# Antibody mutations against a Pseudomonas MGMT family protein

The target is an MGMT family protein from Pseudomonas sp. Its binding site spans helices and loops, with several arginines beside a hydrophobic patch.

Target sequence: MTEHPTACDDPPHPSPAEIRRTALYLTLHQVPQGKVVSYGELAAMAGLGRAARWVGRLLSQLPHDTTLPWHRVLGAGGRISLPAGTASGDEQRARLRAEGVTVSNNRVDIRRHGWRPIEHSG

Starting antibody Fv: VH: QVQLVQSGAEVVKPGASVKVSCKASGYTDDNIEFHWVRQAPGQGLEWIGSIDYGKGETNYAQKFQGRATLTVDTSISTAYMELSRLRSDDTAVYYCTRLHYGPLEILDVWGKGTTVTVSS VL: DIVMTQTPLSLSVTPGQPASISCKSSQSLVDEDGFTIFSWYLQKPGQSPQSLIYKVSSRSSGVPDRFSGSGSGTDFTLKISRVEAEDVGVYYCGQLNLNPGTFGSGTKVEIK

Predicted complex (target, then binder):
Amino acid sequence: MTEHPTACDDPPHPSPAEIRRTALYLTLHQVPQGKVVSYGELAAMAGLGRAARWVGRLLSQLPHDTTLPWHRVLGAGGRISLPAGTASGDEQRARLRAEGVTVSNNRVDIRRHGWRPIEHSG
Amino acid sequence: QVQLVQSGAEVVKPGASVKVSCKASGYTDDNIEFHWVRQAPGQGLEWIGSIDYGKGETNYAQKFQGRATLTVDTSISTAYMELSRLRSDDTAVYYCTRLHYGPLEILDVWGKGTTVTVSS
Amino acid sequence: DIVMTQTPLSLSVTPGQPASISCKSSQSLVDEDGFTIFSWYLQKPGQSPQSLIYKVSSRSSGVPDRFSGSGSGTDFTLKISRVEAEDVGVYYCGQLNLNPGTFGSGTKVEIK
């Protein structure tokens, strides 16, 4: 039932915004170790229309202790969005390298490390 | 290190237009926004509008709707603000600022401002 | 338009003493996607504004831990635990998330 979420005896229905957030989180959770996606690709895989900017805003709101693999999300062409020398930017680079991802000139080789979900989906 | 370099000061007559540029050095991506904010002499900050760097979607404060035009040229990493039908009360310092939405952080950078003086 | 009301409009503070600035919005700053992007900015004399606090309580890079932000809904507070000479300037609250973006009128902080 897709009725109003304020019904006292029924569990609330998620808002459209909650549905979009959940879809993104589920998609992000599926990005495998050693693979990367762009902000725009992640949005498209999650079925979201408006795309890279909204994903970036959502990721900026993640709690510092999140277990979601935020470090696997990059800019277009494999560019790392967070600058080297920042705490989160250095952590992103370190996590990627620990997963066997080569980081060179602020970029990842997306031919080698780009995620193609059909290869990894059940 | 990211910097925003704005075009130089302008002195213009009432009724004219001005176009201020804001060139981003360093990294740019589809997950950034440029915002334009002005500050009249002795006054606070006033938001003019924003533009999505990658897709060029714009938003304007109602006061500036129809007078302000925001554009980007991604080939040279430059945002522009054009303000038309200028009046003396448009005299202000015009700032560009860039918001970059990355994992766990929002990074901002402010330009040094462009003084626009509207003088008869 | 969302009105951001800052109080006080000016503070004169003895070095080493705390300061507190309030910002109240005319409506909730939580958008339909659950984002709350409320920020504090400092404009030092002769400079452009710089970000101090984003997402209500997160310190921007390089901002000392004597600055803290708090609040929810419509009521937000910036605290400086021990004011130093370098903290002089005009502090603005602002939101750039809900269109149109809006700023408070500013709080001038001076050393007594």
């Amino acid at each position: 039932m897709t009725e109003h979420p304020t019904a006292c005896d029924d569990p609330p229905h998620p808002s459209p915004a909650e549905i979009r957030r959940t879809a993104l989180y589920l998609t992000l959770h599926q990005v495998p170790q050693g693979k990367v996606v762009s902000y725009g690709e992640l949005a498209a895989m999650a079925g979201l229309g408006r795309a890279a900017r909204w994903v970036g805003r959502l990721l900026s709101q993640l709690p510092h202790d999140t277990t979601l693999p935020w470090h696997r999300v990059l800019g277009a062409g494999g560019r790392i969005s967070l600058p080297a020398g920042t705490a989160s930017g250095d952590e992103q680079r370190a996590r990627l390298r620990a997963e066997g991802v080569t980081v060179s000139n602020n970029r990842v080789d997306i031919r080698r490390h780009g995620w193609r979900p059909i290869e990894h989906s059940g | 290190q990211v910097q925003l370099v704005q075009s130089g000061a302008e002195v213009v007559k009432p009724g004219a237009s001005v176009k201020v540029s804001c060139k981003a050095s360093g990294y740019t991506d589809d997950n950034i926004e440029f915002h334009w904010v002005r500050q009249a002499p002795g006054q606070g900050l006033e938001w003019i509008g924003s533009i999505d760097y990658g897709k060029g979607e714009t938003n304007y404060a109602q006061k500036f709707q129809g007078r302000a035009t925001l554009t980007v040229d991604t080939s040279i990493s430059t945002a522009y603000m054009e303000l038309s039908r200028l009046r003396s009360d448009d005299t202000a310092v015009y700032y560009c600022t860039r918001l970059h939405y990355g994992p766990l952080e929002i990074l901002d950078v402010w330009g040094k401002g462009t003084t626009v003086t509207v003088s008869s | 338009d969302i009105v951001m009301t800052q109080t006080p409009l000016s503070l004169s503070v003895t070095p080493g003493q705390p300061a507190s600035i309030s910002c109240k919005s005319s409506q909730s700053l939580v958008d339909e996607d659950g984002f709350t992007i409320f920020s504090w900015y400092l404009q030092k004399p002769g400079q452009s504004p710089q970000s101090l606090i984003y997402k209500v309580s997160s310190r921007s890079s390089g901002v000392p831990d004597r600055f803290s932000g708090s609040g929810s809904g419509t009521d937000f507070t910036l605290k400086i635990s021990r004011v130093e000479a370098e903290d002089v300037g005009v502090y603005y609250c602002g939101q750039l998330n809900l269109n149109p973006g809006t700023f408070g009128s500013g709080t001038k902080v001076e050393i007594k």

All structures and binding effects here come from computation, not measurement. Numbering is sequential along each chain; antibody residues are marked VH or VL, and unmarked residues belong to the target. Each trial mutates the incumbent, the best design so far.

## Trial 1: VH Y101->K/L107->F and VL D31->V

In CDR-H3, VH Y101 lies against G56, R57 and S60, and VH L107 against L82 and P83. In CDR-L1, VL D31 forms a salt bridge with R57.

Under these mutations, predicted affinity drops sharply. VH F107 keeps the leucine's contacts, but VH K101 loses S60 and VL V31 makes no stable contact. Removing an acid from R57 while placing a lysine beside it is probably unfavorable.

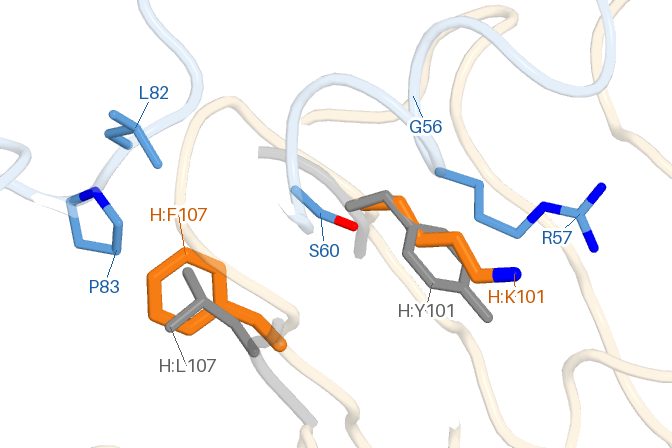
VH Y101->K/L107->F near G56, R57, S60, L82 and P83, with old side chains gray, new ones orange and target residues blue. Dashes in these pictures mark polar contacts in a single prediction; only those that persist from model to model count as bonds in the text.

## Trial 2: VH L104->P and VL F35->Y

VH L104, in CDR-H3, touches L62 and W70 and makes a backbone hydrogen bond with L59. VL F35, in CDR-L1, rests on L58 and Q61.

Swapping these in is predicted to leave a much weaker binder. VL Y35 adds R21 and Y25 as partners, but VH P104 retains only W70. Proline lacks an amide hydrogen and restricts the backbone, which may explain the lost bond to L59.

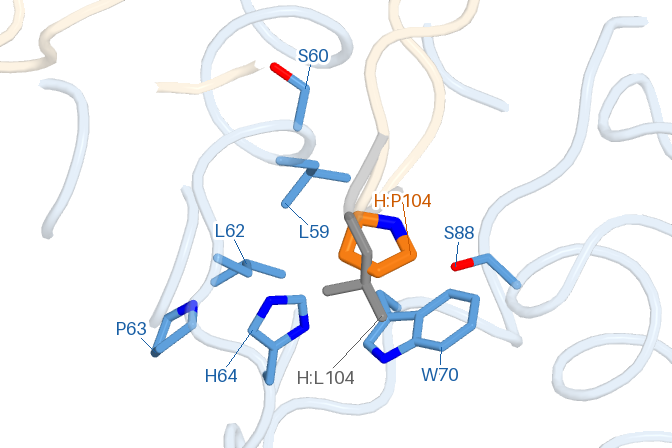
VH L104->P near L59, L62 and W70.

## Trial 3: VH L104->F

This mutation alone replaces the leucine that contacts L59, L62 and W70.

The modelled complex is tighter, and the variant becomes the incumbent. VH F104 preserves those contacts, including the backbone bond, and also reaches P63, H64 and T66. The broad ring probably fills this patch more completely.

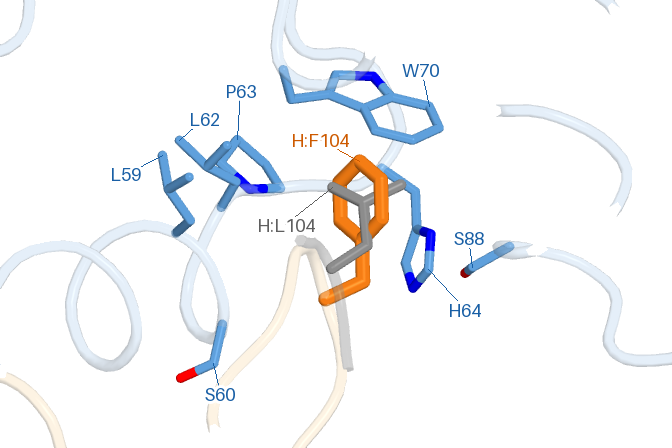
VH L104->F near L59, L62, P63, H64 and W70.

## Trial 4: VH P103->I and VL N97->Y

VH P103, in CDR-H3, nestles against L59, W70 and L82. VL N97, in CDR-L3, hydrogen-bonds to R57.

Predicted affinity falls steeply. The variant has no reliable placement on the target, so its contacts are unknown. Losing proline's rigidity or crowding R57 could each contribute.

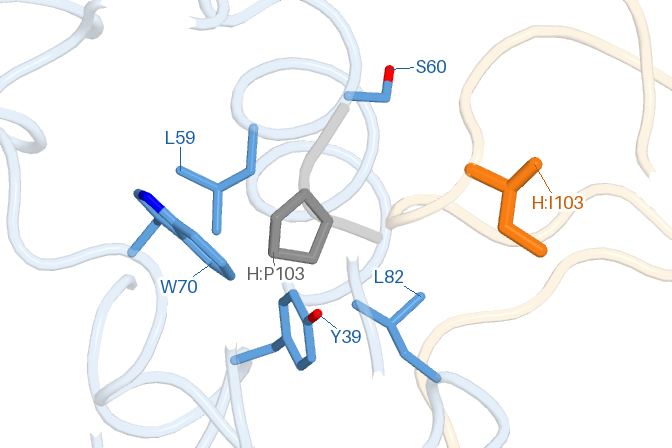
VH P103->I overlaid on the earlier pose, near L59, W70 and L82.

## Trial 5: VH G102->L and VL D33->E/I37->Y

VH G102, in CDR-H3, makes a backbone hydrogen bond with S60. In CDR-L1, VL D33 engages R21 and W54, while VL I37 grazes R57 and Q61.

These swaps give a stronger predicted binder, and all three carry forward. VH L102 trades the S60 bond for packing against S81 and L82. VL E33 adds a salt bridge to R20 and contacts with A17 and L58, and VL Y37 hydrogen-bonds to the R57 backbone. Greater reach plausibly helps, but no single mutation can claim the gain.

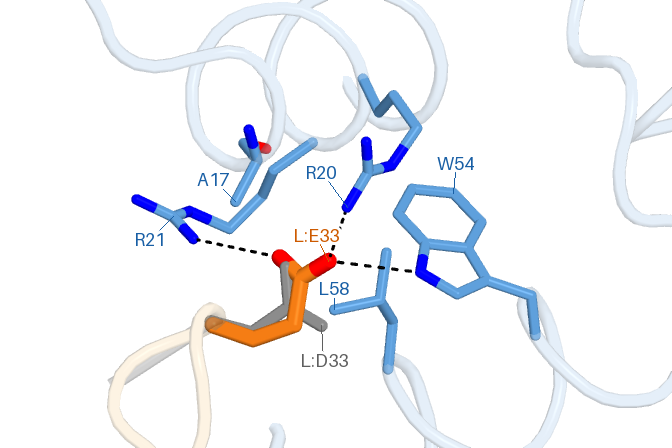
VL D33->E near A17, R20, R21, W54 and L58.

## Trial 6: VH P103->G and VL F35->M

VH P103 contacts L59, W70 and L82, and VL F35 covers L58 and Q61.

The complex is predicted to be far looser than the incumbent's, and no dependable binding geometry emerges. Both mutations replace a ring with something flexible, which may leave the loops less well shaped for the site.

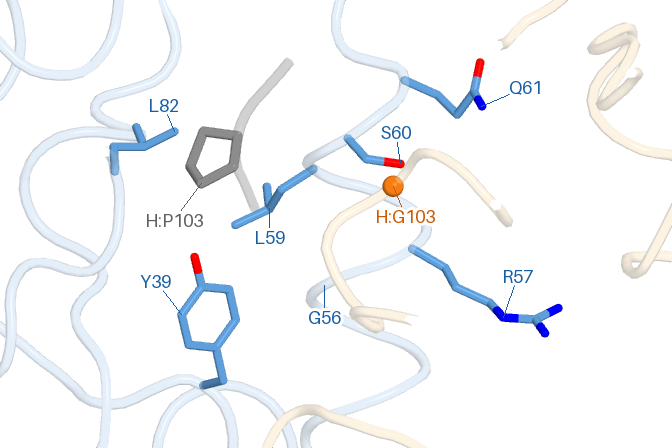
VH P103->G overlaid on the earlier pose, near L59, S60 and L82.

## Trial 7: VH P103->Q/E105->F/L107->R

Within CDR-H3, VH P103 meets L59, W70 and L82, VH E105 touches L82, and VH L107 touches P83.

Computed affinity goes down sharply, and the antibody's position is uncertain. Polar groups replace two hydrophobic contacts and the loop becomes more positive, either of which might suit this site poorly.

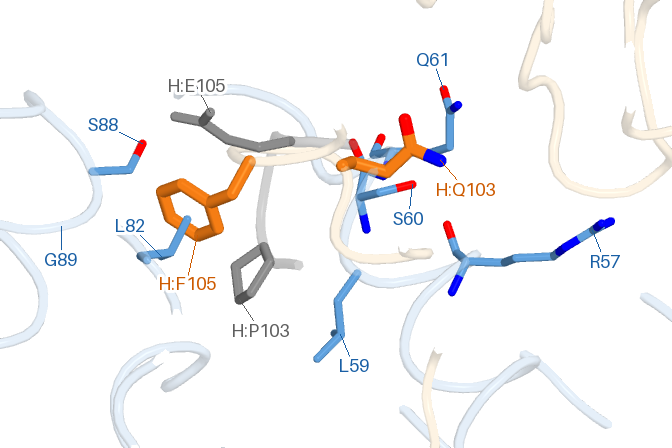
VH P103->Q/E105->F overlaid on the earlier pose, near L59, L82 and S88.

## Trial 8: VH N31->P/F104->G and VL E33->D

VH N31, in CDR-H1, touches Y39 and A52. VH F104 spans the patch from L62 to W70, and VL E33 engages R20, R21 and W54.

The swaps are expected to leave a far weaker binder. The antibody shifts: VH P31 keeps its neighbors, but VH G104 only brushes S60 and VL D33 bonds to Q61 instead. Given trial 3, losing the aromatic ring is a likely contributor.

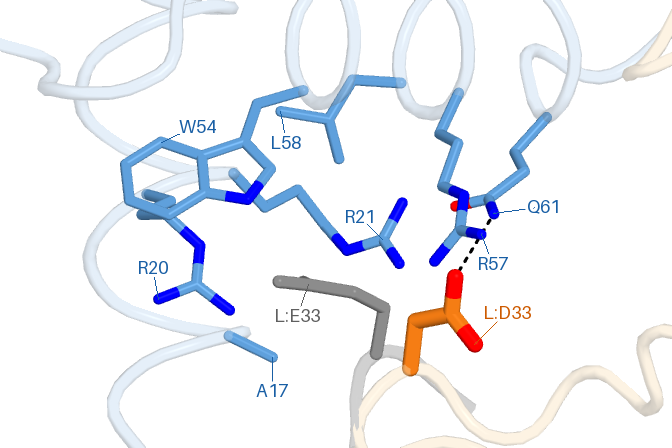
VL E33->D near R20, R21, W54 and Q61.

## Trial 9: VH Y27->L/N31->S

In CDR-H1, VH Y27 leans on R79 and S81, and VH N31 on Y39 and A52.

This variant is predicted to bind much less tightly than the incumbent. Without a trustworthy model of the complex, the cause is unclear, although both side chains shrink and may lose packing.

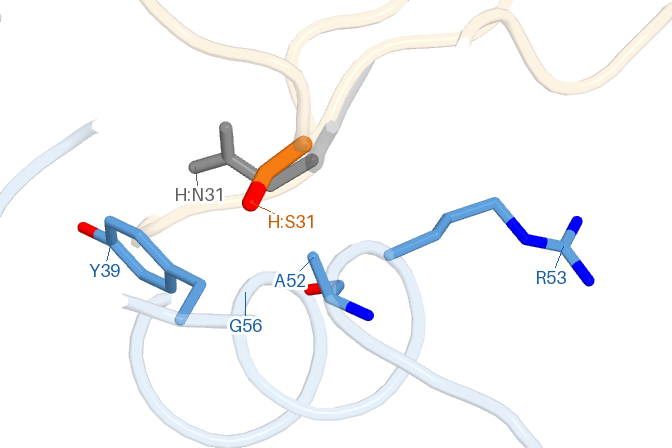
VH N31->S overlaid on the earlier pose, near Y39 and A52.

## Trial 10: VH L102->G/F104->L

Both positions revert to their starting residues. VH L102 contacts S81 and L82, while VH F104 covers L62, P63, H64, T66 and W70.

Predicted affinity goes down. VH G102 regains its bond with S60, but VH L104 no longer reaches P63, H64 or T66. This fits trial 3, though the two reversions are not separated here.

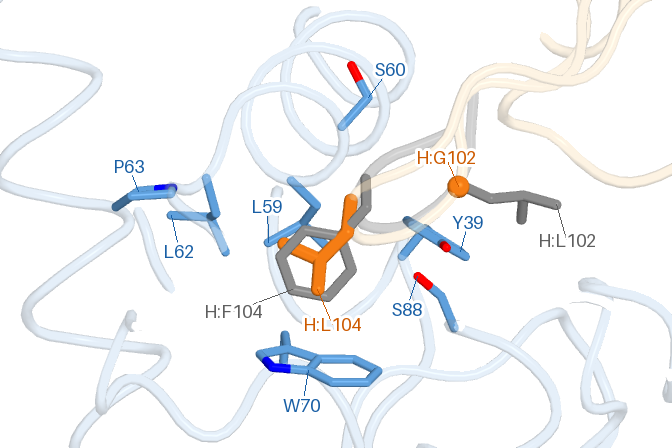
VH L102->G/F104->L near L59, S60, L62, P63 and W70.

## Trial 11: VL E33->D/Y37->F

VL E33 pairs with R20 and hydrogen-bonds to R21 and W54. VL Y37 bonds to the R57 backbone and touches Q61.

The swaps leave an about equally good predicted binder, so the incumbent stays. VL D33 forms salt bridges with R20 and R21, and VL F37 lies against R57 and Q61. Keeping an acid and a ring seems sufficient.

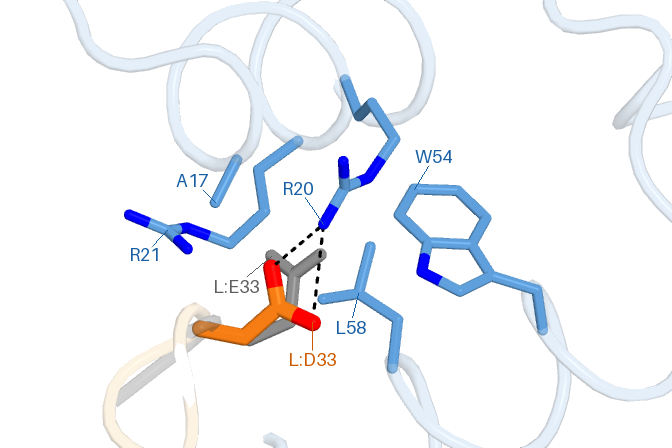
VL E33->D near R20, R21 and W54.

## Trial 12: VH E33->D/L102->G and VL E33->D

VH E33, in CDR-H1, forms salt bridges with R53 and R57. VH L102 touches S81 and L82, and VL E33 engages R20, R21 and W54.

The modelled complex is about as tight as the incumbent's, and nothing carries forward. VH D33 holds R53, VL D33 holds R21, and VH G102 bonds with S60. The leucine appears dispensable here, suggesting that trial 10's loss owes more to VH position 104.

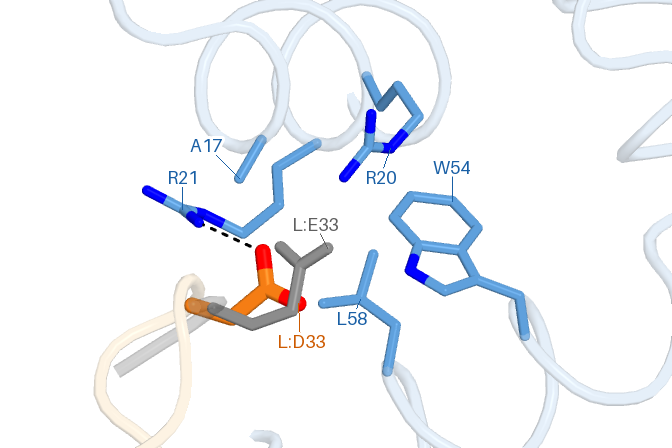
VL E33->D near R20, R21 and W54.

## Trial 13: VH E33->D and VL N97->D

VH E33 bridges R53 and R57, while the neutral VL N97 hydrogen-bonds to R57.

Predicted affinity goes up, making this the incumbent. VH D33 keeps R53, VL D97 forms a salt bridge with R57, and VH G54 gains a backbone hydrogen bond with R50. Giving each arginine a separate acidic partner may help, though neither mutation is tested alone.

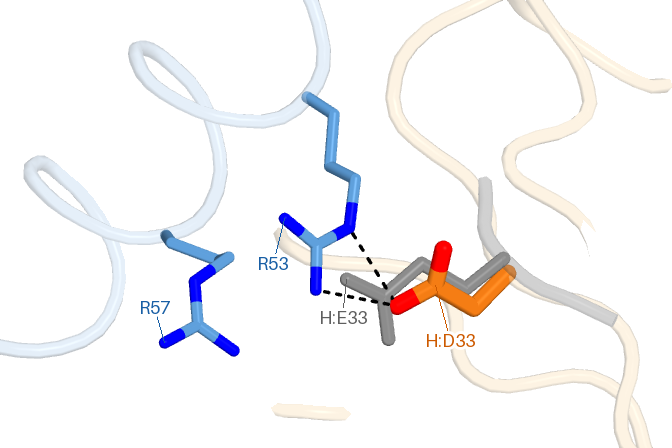
VH E33->D near R53 and R57.

## Trial 14: VH P103->W and VL F35->N

VH P103 sits against L59, W70 and L82, and VL F35 against L58 and Q61.

These swaps produce a much weaker predicted binder. VH W103 reaches further, adding L28, Y39, L62, L68 and V73, while VL N35 loses L58. More contacts evidently need not help: the tryptophan may strain the loop, or the lost phenylalanine may outweigh it.

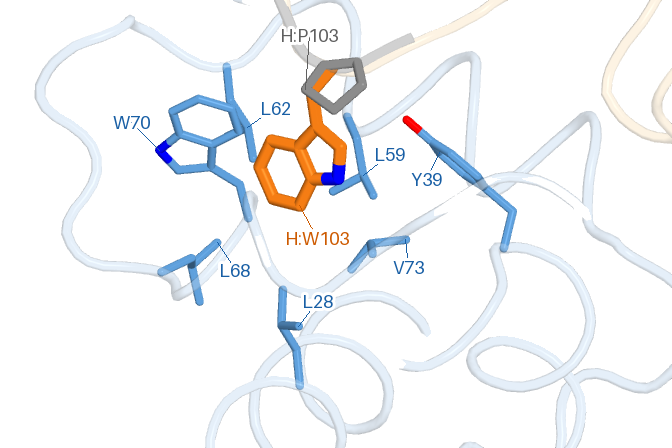
VH P103->W near L28, Y39, L59, L62, L68, W70 and V73.

## Trial 15: VH L107->T and VL D97->N

VH L107 touches P83, and VL D97 pairs with R57.

The variant is expected to bind about as tightly as the incumbent, which stays. VH T107 has no lasting target contact, and VL N97 returns to hydrogen-bonding R57. The P83 contact seems minor, and the added charge alone may not explain trial 13.

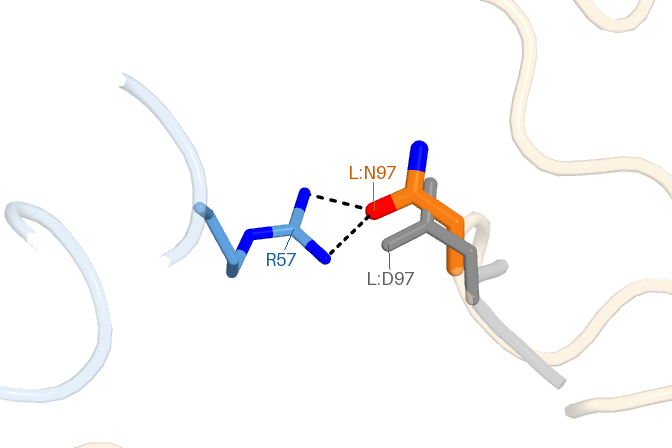
VL D97->N beside R57.

## Trial 16: VL E33->D/Y37->F

Trial 11's mutations now meet the newer incumbent, where VL E33 engages R20, R21 and W54, and VL Y37 rests on R57 and Q61.

Predicted affinity holds roughly steady, and the incumbent is kept. VL D33 retains its R21 salt bridge and VL F37 the same packing, again suggesting that acid length and the hydroxyl matter little.

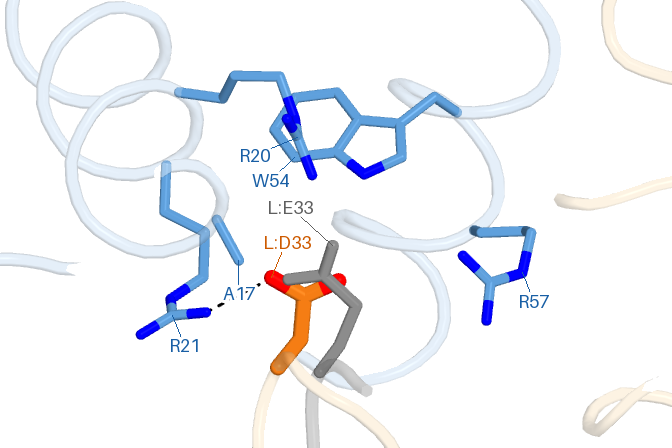
VL E33->D near R20, R21 and W54.

## Trial 17: VH Y27->F/F104->I/I106->M

VH Y27 contacts R79, VH F104 fills the patch around L62 and W70, and VH I106, in CDR-H3, skims S60.

Swapping these in leaves a far weaker predicted binder. VH F27 only grazes R79, and VH M106 stays marginal. VH I104 keeps the L59 bond and gains S88 but loses P63 and T66, so a branched side chain probably replaces the ring poorly.

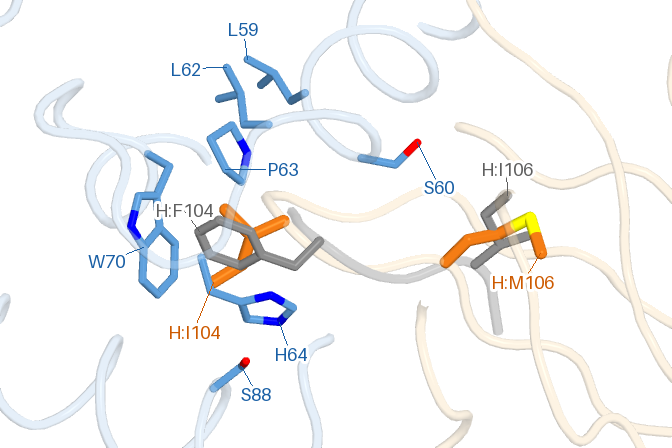
VH F104->I/I106->M near L59, S60, L62, P63, H64 and W70.

## The final design and what the target wants

The best design comes from trial 13 and carries VH E33->D/G102->L/L104->F and VL D33->E/I37->Y/N97->D. It is predicted to bind far better than the start, with a confidently modelled interface.

Final sequence: VH: QVQLVQSGAEVVKPGASVKVSCKASGYTDDNIDFHWVRQAPGQGLEWIGSIDYGKGETNYAQKFQGRATLTVDTSISTAYMELSRLRSDDTAVYYCTRLHYLPFEILDVWGKGTTVTVSS VL: DIVMTQTPLSLSVTPGQPASISCKSSQSLVDEEGFTYFSWYLQKPGQSPQSLIYKVSSRSSGVPDRFSGSGSGTDFTLKISRVEAEDVGVYYCGQLDLNPGTFGSGTKVEIK

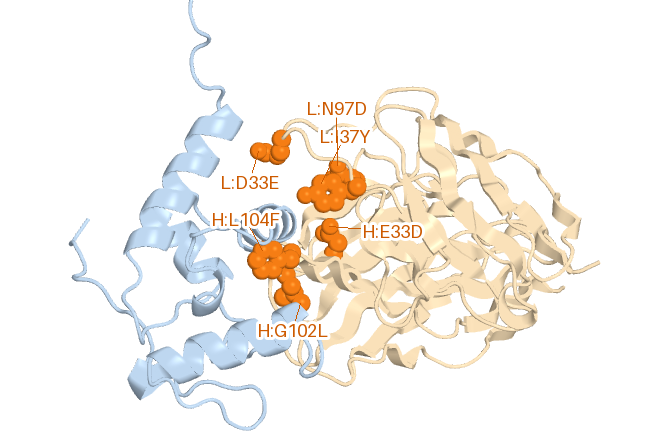
The final complex, with the target pale blue, the antibody pale orange and side chains that differ from the start as orange spheres.

The predictions most clearly favor phenylalanine at VH 104, covering L62, P63, H64, T66 and W70 while its backbone bonds with L59. Around the arginines they favor acids: VH D33 for R53, VL D31 for R57, and either acid at VL 33 for R21. VL 97 accepts aspartate or asparagine and VL 37 tyrosine or phenylalanine, while VH 102 and VH 107 tolerate smaller residues.

They also favor keeping the rings of VH Y27, VH Y101, VH P103 and VL F35. Every variant replacing one of these fares much worse, though always alongside other mutations. On this evidence, avoid adding positive charge to CDR-H3, shrinking VH F104, or giving up VH P103 merely to gain contacts.